Ranking nanobody variants against the S1 domain of Buchnera exoribonuclease 2

The chemical problem at this site was how to cover exposed hydrophobic side chains that lie among lysines and an arginine. Burying nonpolar surface generally favors association, but burying a charge without a partner is costly, so a binder has to manage both. The target was the S1 motif domain of exoribonuclease 2 from Buchnera aphidicola subsp. Cinara cedri, and the binder was a 126-residue nanobody. Nothing was measured at the bench: all structures and effects on binding were computed.

Target sequence: KKKYQANIIDISKGGIKARLLKTGAYIFIPVTYIHKIRHELNLNSEKGIIYIKNKIYYKVSDIIIVSLLKINNGNKKIIATMI

Starting nanobody: QVQLVESGGGLVQPGGSLRLSCAASGFDYDEETVLEMGWFRQAPGQGLEAVAAIAILLGETYYADSVKGRFTISRDNSKNTLYLQMNSLRAEDTAVYYCAAIIYSDHDFYNPKWYWGQGTLVTVSS

Numbering runs sequentially along each chain and follows no antibody scheme. In the starting model, the binder's CDR1 set T33 against target K70 and I79, L35 against P30, Y33 and I79, and E36 against T32 and R38. In CDR2, A55, L57 and L58 gathered around target Y33, while CDR3 reached target K17, F28, K77 and I79. Each trial was made from the running best and compared with it.

Trial 1 combined Y62->Q in CDR2 with P112->S in CDR3, and with both in place, predicted binding fell. Binder Y62 had only grazed target K36 and R38, whereas P112 had rested on target F28. The variant could not be placed reliably, so its contacts were unknown. Serine lacks proline's nonpolar ring and its backbone restraint, which may have mattered, but the two mutations were not separated. The starting design remained the running best.

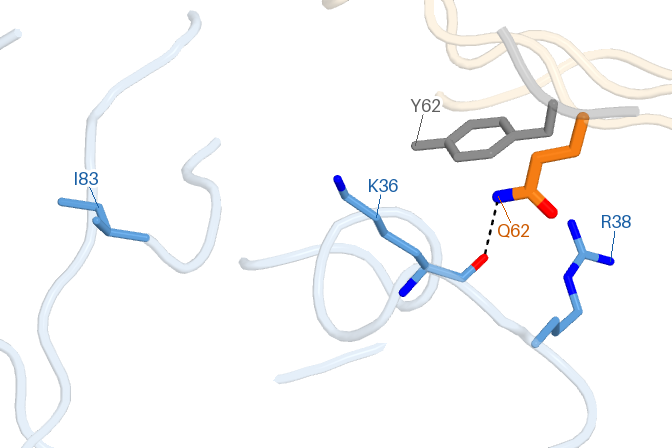
Y62->Q near target K36, R38 and I83, with the old side chain gray, the new one orange and target residues blue. The close-ups each come from a single predicted structure, whose polar contacts are dashed; a bond that most other predictions lack is treated as absent in the text.

Trial 2 made I102->F in CDR3, and modelled binding went up sharply. The isoleucine had hardly reached target T32, while the phenylalanine lay against the neighboring helical residue V31. The longer, flat side chain probably bridged a gap and buried nonpolar surface that isoleucine left open. This variant became the running best, and F102 was carried forward.

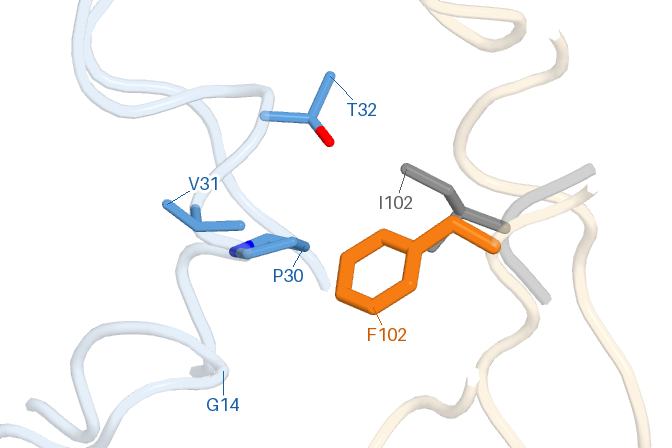
I102->F with target G14, P30, V31 and T32.

Trial 3 paired L58->P in CDR2 with Y110->H in CDR3, which seemed to hurt predicted binding badly. Binder L58 had contacted target Y33, L69, T81 and I83, and Y110 had lain against target K17 and F28. No trustworthy pose emerged for the variant. Proline could have distorted CDR2, and histidine offers a smaller, more polar ring than tyrosine, so either might have been responsible. Neither was kept.

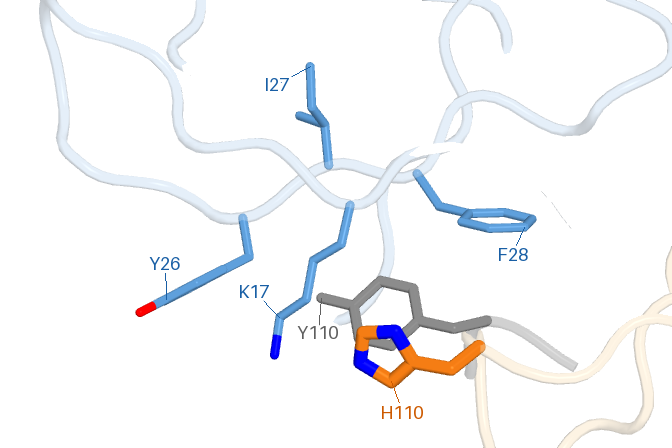
Y110->H with target K17, Y26, I27 and F28, the variant laid onto the earlier design's pose.

Trial 4 introduced L35->W and E36->Q in CDR1, greatly lowering computed binding. Binder L35 had sat among target P30, Y33 and I79, with a backbone hydrogen bond to Y33. Binder E36 had hydrogen-bonded to target T32 and formed a salt bridge with R38. The new arrangement was uncertain. Tryptophan may have been too bulky for the leucine's place, and glutamine lacks the charge for a salt bridge, but their shares of the loss were unresolved. The running best stood.

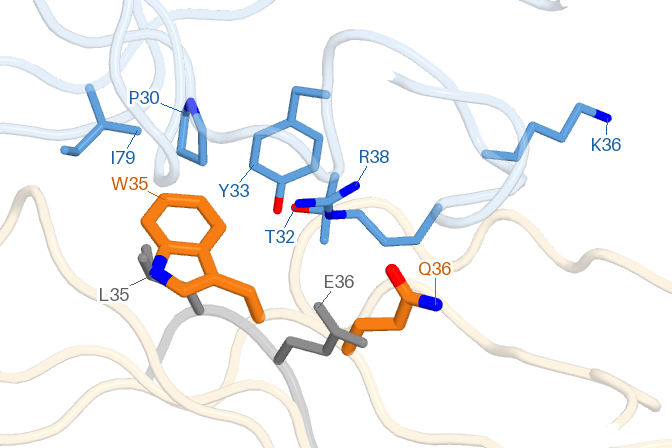
L35->W and E36->Q with target P30, T32, Y33, R38 and I79.

Trial 5 was L58->Y alone, after which the binder was predicted to bind far more loosely. The CDR2 leucine had fitted against target Y33, L69, T81 and I83, and the tyrosine variant had no dependable placement. That largely nonpolar patch apparently suited a compact aliphatic side chain better than a long ring tipped with a hydroxyl. The mutation was dropped.

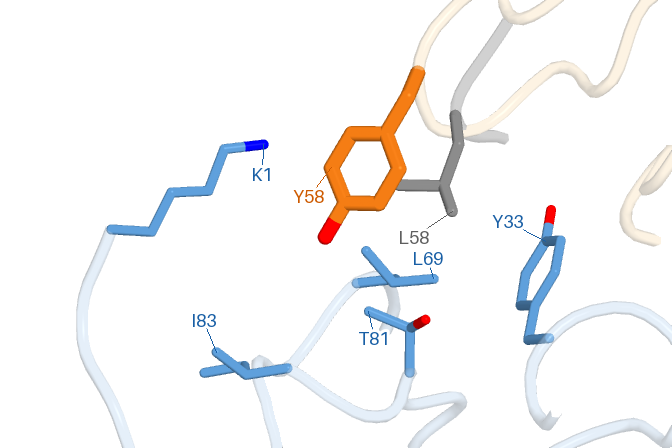
L58->Y with target Y33, L69, T81 and I83.

Trial 6 put F109->Q into CDR3, and with it in place, predicted binding fell steeply. The phenylalanine had packed against target F28 and K77, where a ring can meet both another aromatic group and the hydrocarbon stem of a lysine. The glutamine variant gave no clear binding geometry. Replacing a broad hydrophobic face with a polar amide was the likely cost, and F109 stayed.

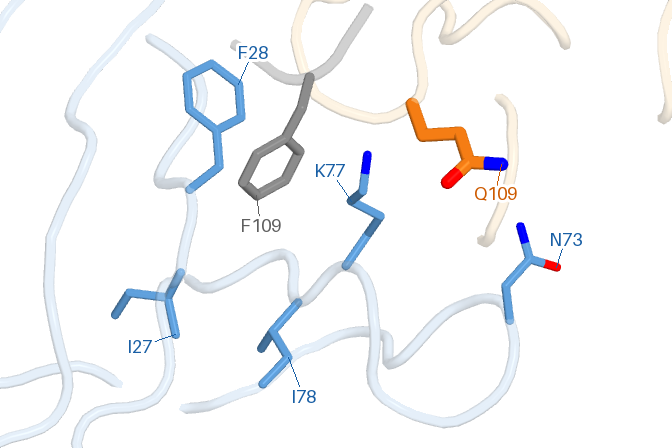
F109->Q with target I27, F28, K77 and I78, the variant laid onto the earlier design's pose.

Trial 7 made L57->F in CDR2, and modelled binding went down a long way. Binder L57 had nestled against target Y33, L69 and I79 and made a backbone hydrogen bond to Y33. With phenylalanine, the complex could not be modelled with confidence. Both residues are hydrophobic, so shape was the more plausible problem: a rigid ring may not fit where a branched chain did. The leucine was retained.

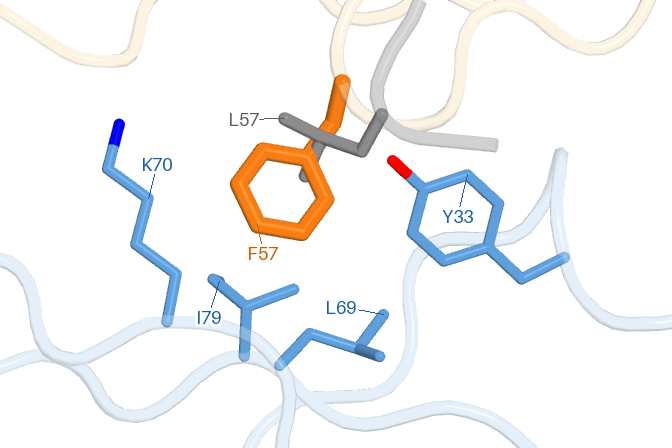
L57->F with target Y33, L69, K70 and I79.

Trial 8 joined I56->F and E60->T in CDR2, a pair that seemed to do serious harm to computed binding. Binder I56 had made a backbone hydrogen bond to target Y33, and E60 had brushed target K36. Neither replacement held a steady contact. Elsewhere, binder T33 lost its hydrogen bond to target K70 and its packing against I79, and binder L35 lost its backbone bond to target Y33. In exchange, binder E31 and E32 formed salt bridges with K70, and L58 gained a backbone bond to Y33. The loops appeared to have settled differently, and the new salt bridges evidently did not make up the difference. Both mutations were discarded.

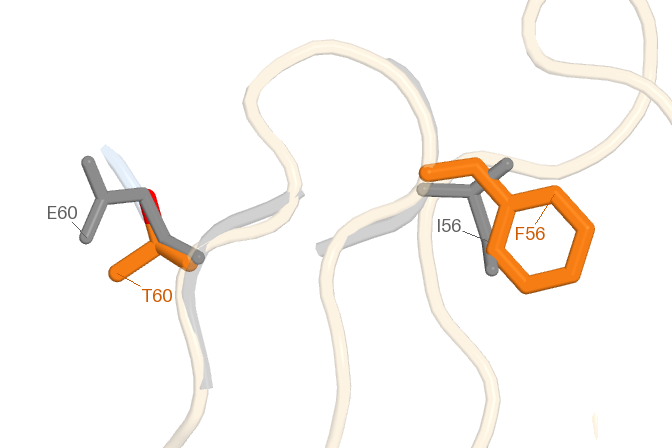
I56->F and E60->T, with the old binder laid onto the new pose and no target residue close enough to draw.

Trial 9 introduced L35->I in CDR1, which lowered predicted binding by a large margin. The leucine had contacted target P30, Y33 and I79 and made a backbone hydrogen bond to Y33, but the isoleucine variant found no convincing pose. These side chains are isomers. Moving the branch next to the backbone may have spoiled the packing or the local conformation, so even a conservative swap can be costly in a close fit. L35 stayed.

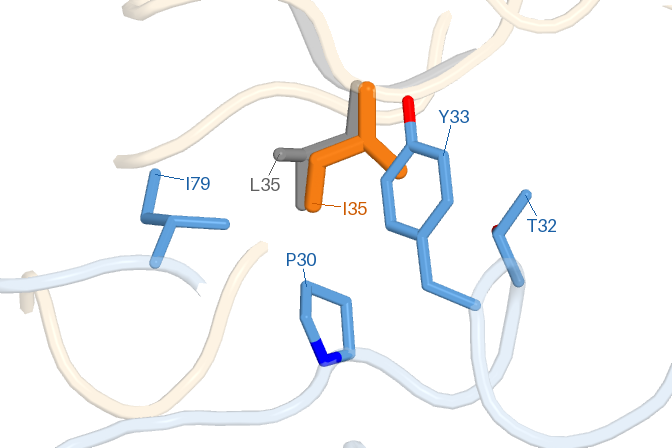
L35->I with target P30, T32, Y33 and I79, the variant laid onto the earlier design's pose.

Trial 10 was Y104->I in CDR3, after which the binder was expected to bind more tightly. The tyrosine had leaned on target K77 and I79. Isoleucine kept I79 and exchanged the lysine contact for one with F28. A compact hydrocarbon between hydrophobic strand residues was probably the better chemical match. I104 joined F102 in the new running best.

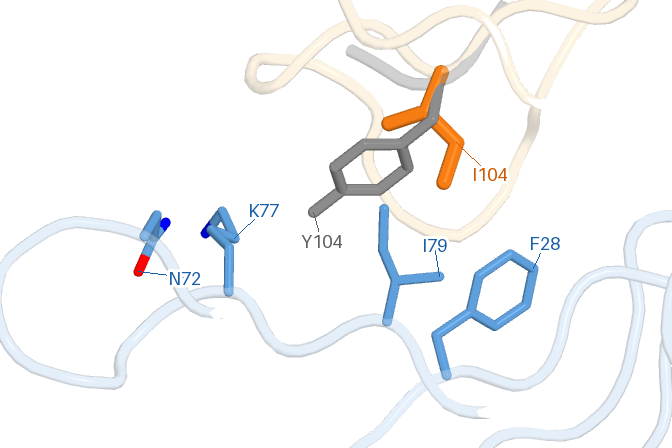
Y104->I with target F28, N72, K77 and I79.

Trial 11 combined L57->F in CDR2 with P112->S in CDR3, and with these in place, computed binding fell heavily. Binder L57 had still been held by target Y33, L69 and I79, and P112 had touched target G14 and F28. The variant's position on the target was unresolved. L57->F alone had caused a large predicted loss in trial 7, so this result said little about the serine. Neither mutation was adopted.

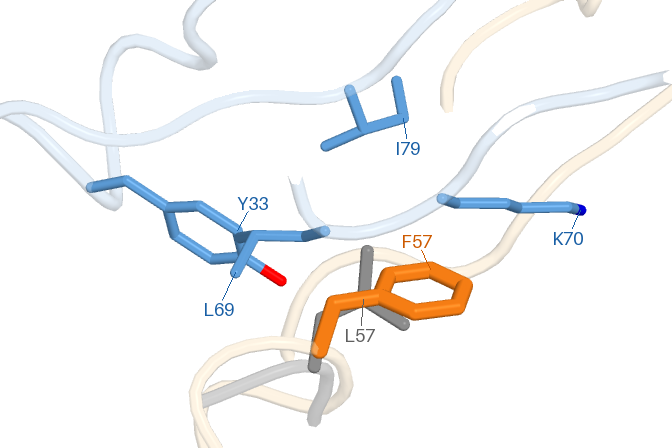
L57->F beside target Y33, L69, K70 and I79.

Trial 12 made L58->I in CDR2 and Y110->W in CDR3, and predicted binding went up. Binder I58 kept the leucine's contacts with target L69 and T81 but gave up Y33. Binder W110 kept the tyrosine's contacts with target K17 and F28 and extended to Y26 and I27. The indole's wider coverage of that strand was a plausible explanation, although neither mutation was tested alone and the credit belongs to the pair. Both entered the running best.

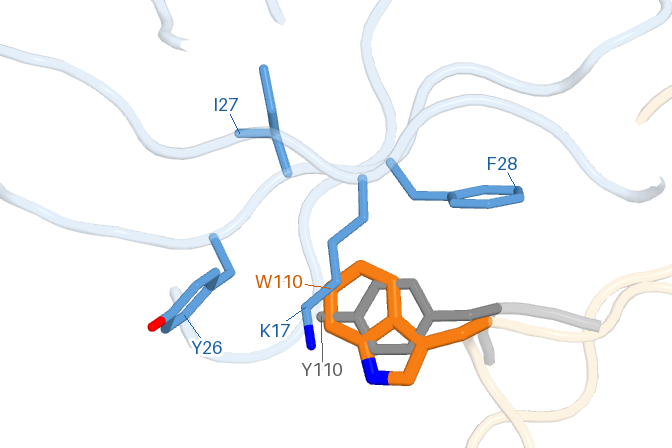
Y110->W with target K17, Y26, I27 and F28.

Trial 13 tested Y62->P in CDR2, which seemed to matter little for modelled binding. In the running best, the tyrosine lay against target I37 and R38, while proline only skimmed K36 and R38. The lost packing did not explain the level result, unless it had been contributing little. The running best kept Y62.

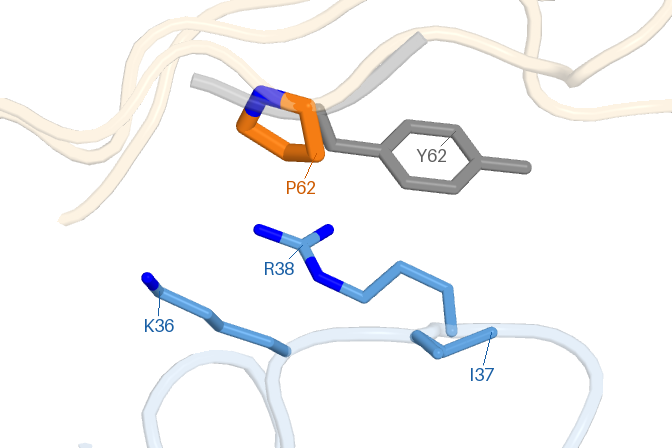
Y62->P with target K36, I37 and R38.

Trial 14 introduced E36->L in CDR1 and lowered predicted binding. Leucine preserved the contact with target T32 but could not replace the salt bridge to R38. Binder Y62 also lost its packing against R38, and I58 came away from target T81, although I56 gained a backbone hydrogen bond to target Y33. The result suggested that covering T32 was not enough without a charged partner for the arginine. The glutamate was retained.

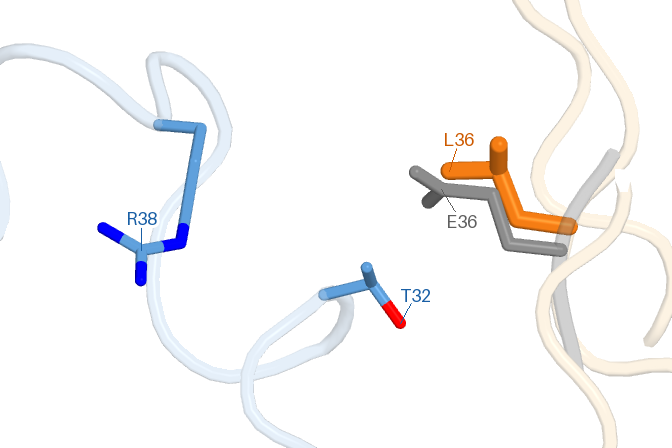
E36->L with target T32 and R38.

Trial 15 was E36->G, after which the binder was predicted to bind more loosely. Glycine kept neither the packing against target T32 nor the salt bridge with R38, while binder I56 again gained its backbone bond to target Y33. Added loop flexibility may have contributed, but the missing negative charge was the simplest explanation common to glycine and leucine. This mutation was also set aside.

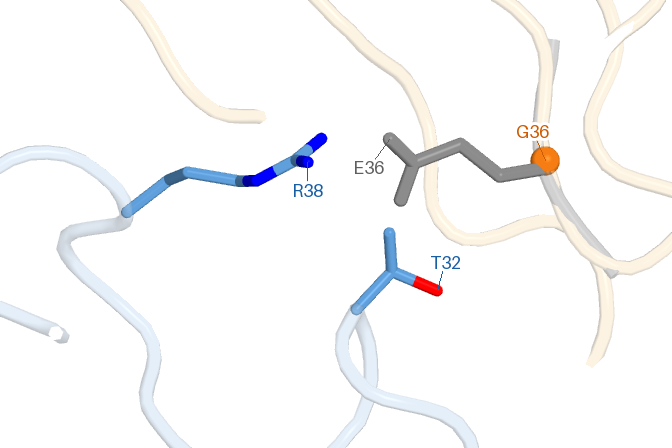
E36->G with target T32 and R38.

Trial 16 put D106->L into CDR3, and with it in place, computed binding stayed about level. The backbone hydrogen bond to target K77 survived, the leucine added packing against target N72 and K77, and binder I56 gained a backbone bond to target Y33. The extra contacts brought no clear benefit, perhaps because they were offset by removing a negative charge near a lysine. D106 stayed.

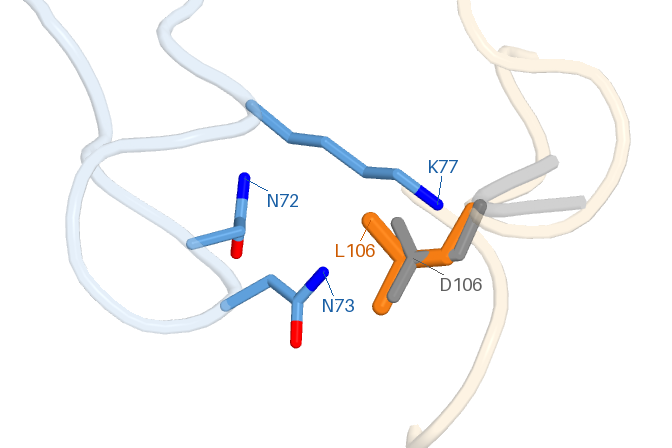
D106->L with target N72, N73 and K77.

The best design overall was the one from trial 12, carrying L58->I, I102->F, Y104->I and Y110->W. Its predicted binding was far better than that of the start, and its interface was modelled with confidence.

Final nanobody: QVQLVESGGGLVQPGGSLRLSCAASGFDYDEETVLEMGWFRQAPGQGLEAVAAIAILIGETYYADSVKGRFTISRDNSKNTLYLQMNSLRAEDTAVYYCAAFIISDHDFWNPKWYWGQGTLVTVSS

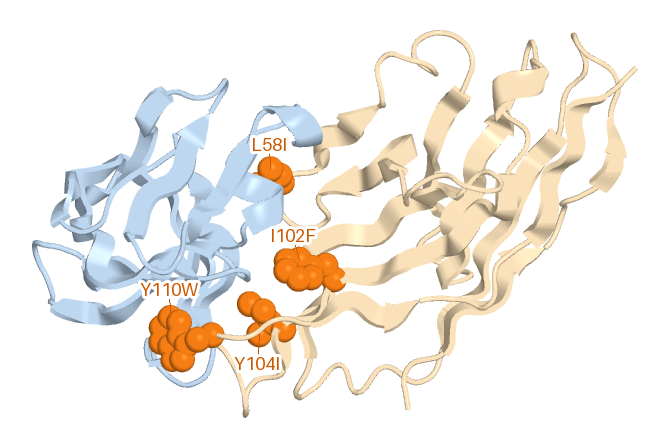
The whole final complex, with the target pale blue, the binder pale orange and the side chains that differ from the start as orange spheres.

Taken together, the predictions favored close hydrophobic coverage of target F28, Y33, L69 and I79, with side-chain shape matched to each position. Around target Y33 and L69, they favored leucine at binder positions 35 and 57 and a compact aliphatic residue at 58. In CDR3, they favored phenylalanine at 102 to reach target V31, isoleucine at 104 against F28 and I79, and phenylalanine at 109 against F28 and K77. Tryptophan at 110, spread along the target strand from Y26 to F28, was favored in combination with I58. Beside this nonpolar surface, they preferred glutamate at binder position 36 as a partner for target R38.

The changes to avoid, according to the same predictions, were aromatic rings at binder positions 57 or 58, isoleucine at 35, a polar amide at 109 and loss of the charge at 36. The pairs that altered 56 and 60, or replaced P112, were also disfavored, though those mutations were never isolated. Positions 62 and 106 looked more forgiving, accepting proline and leucine respectively with little predicted change.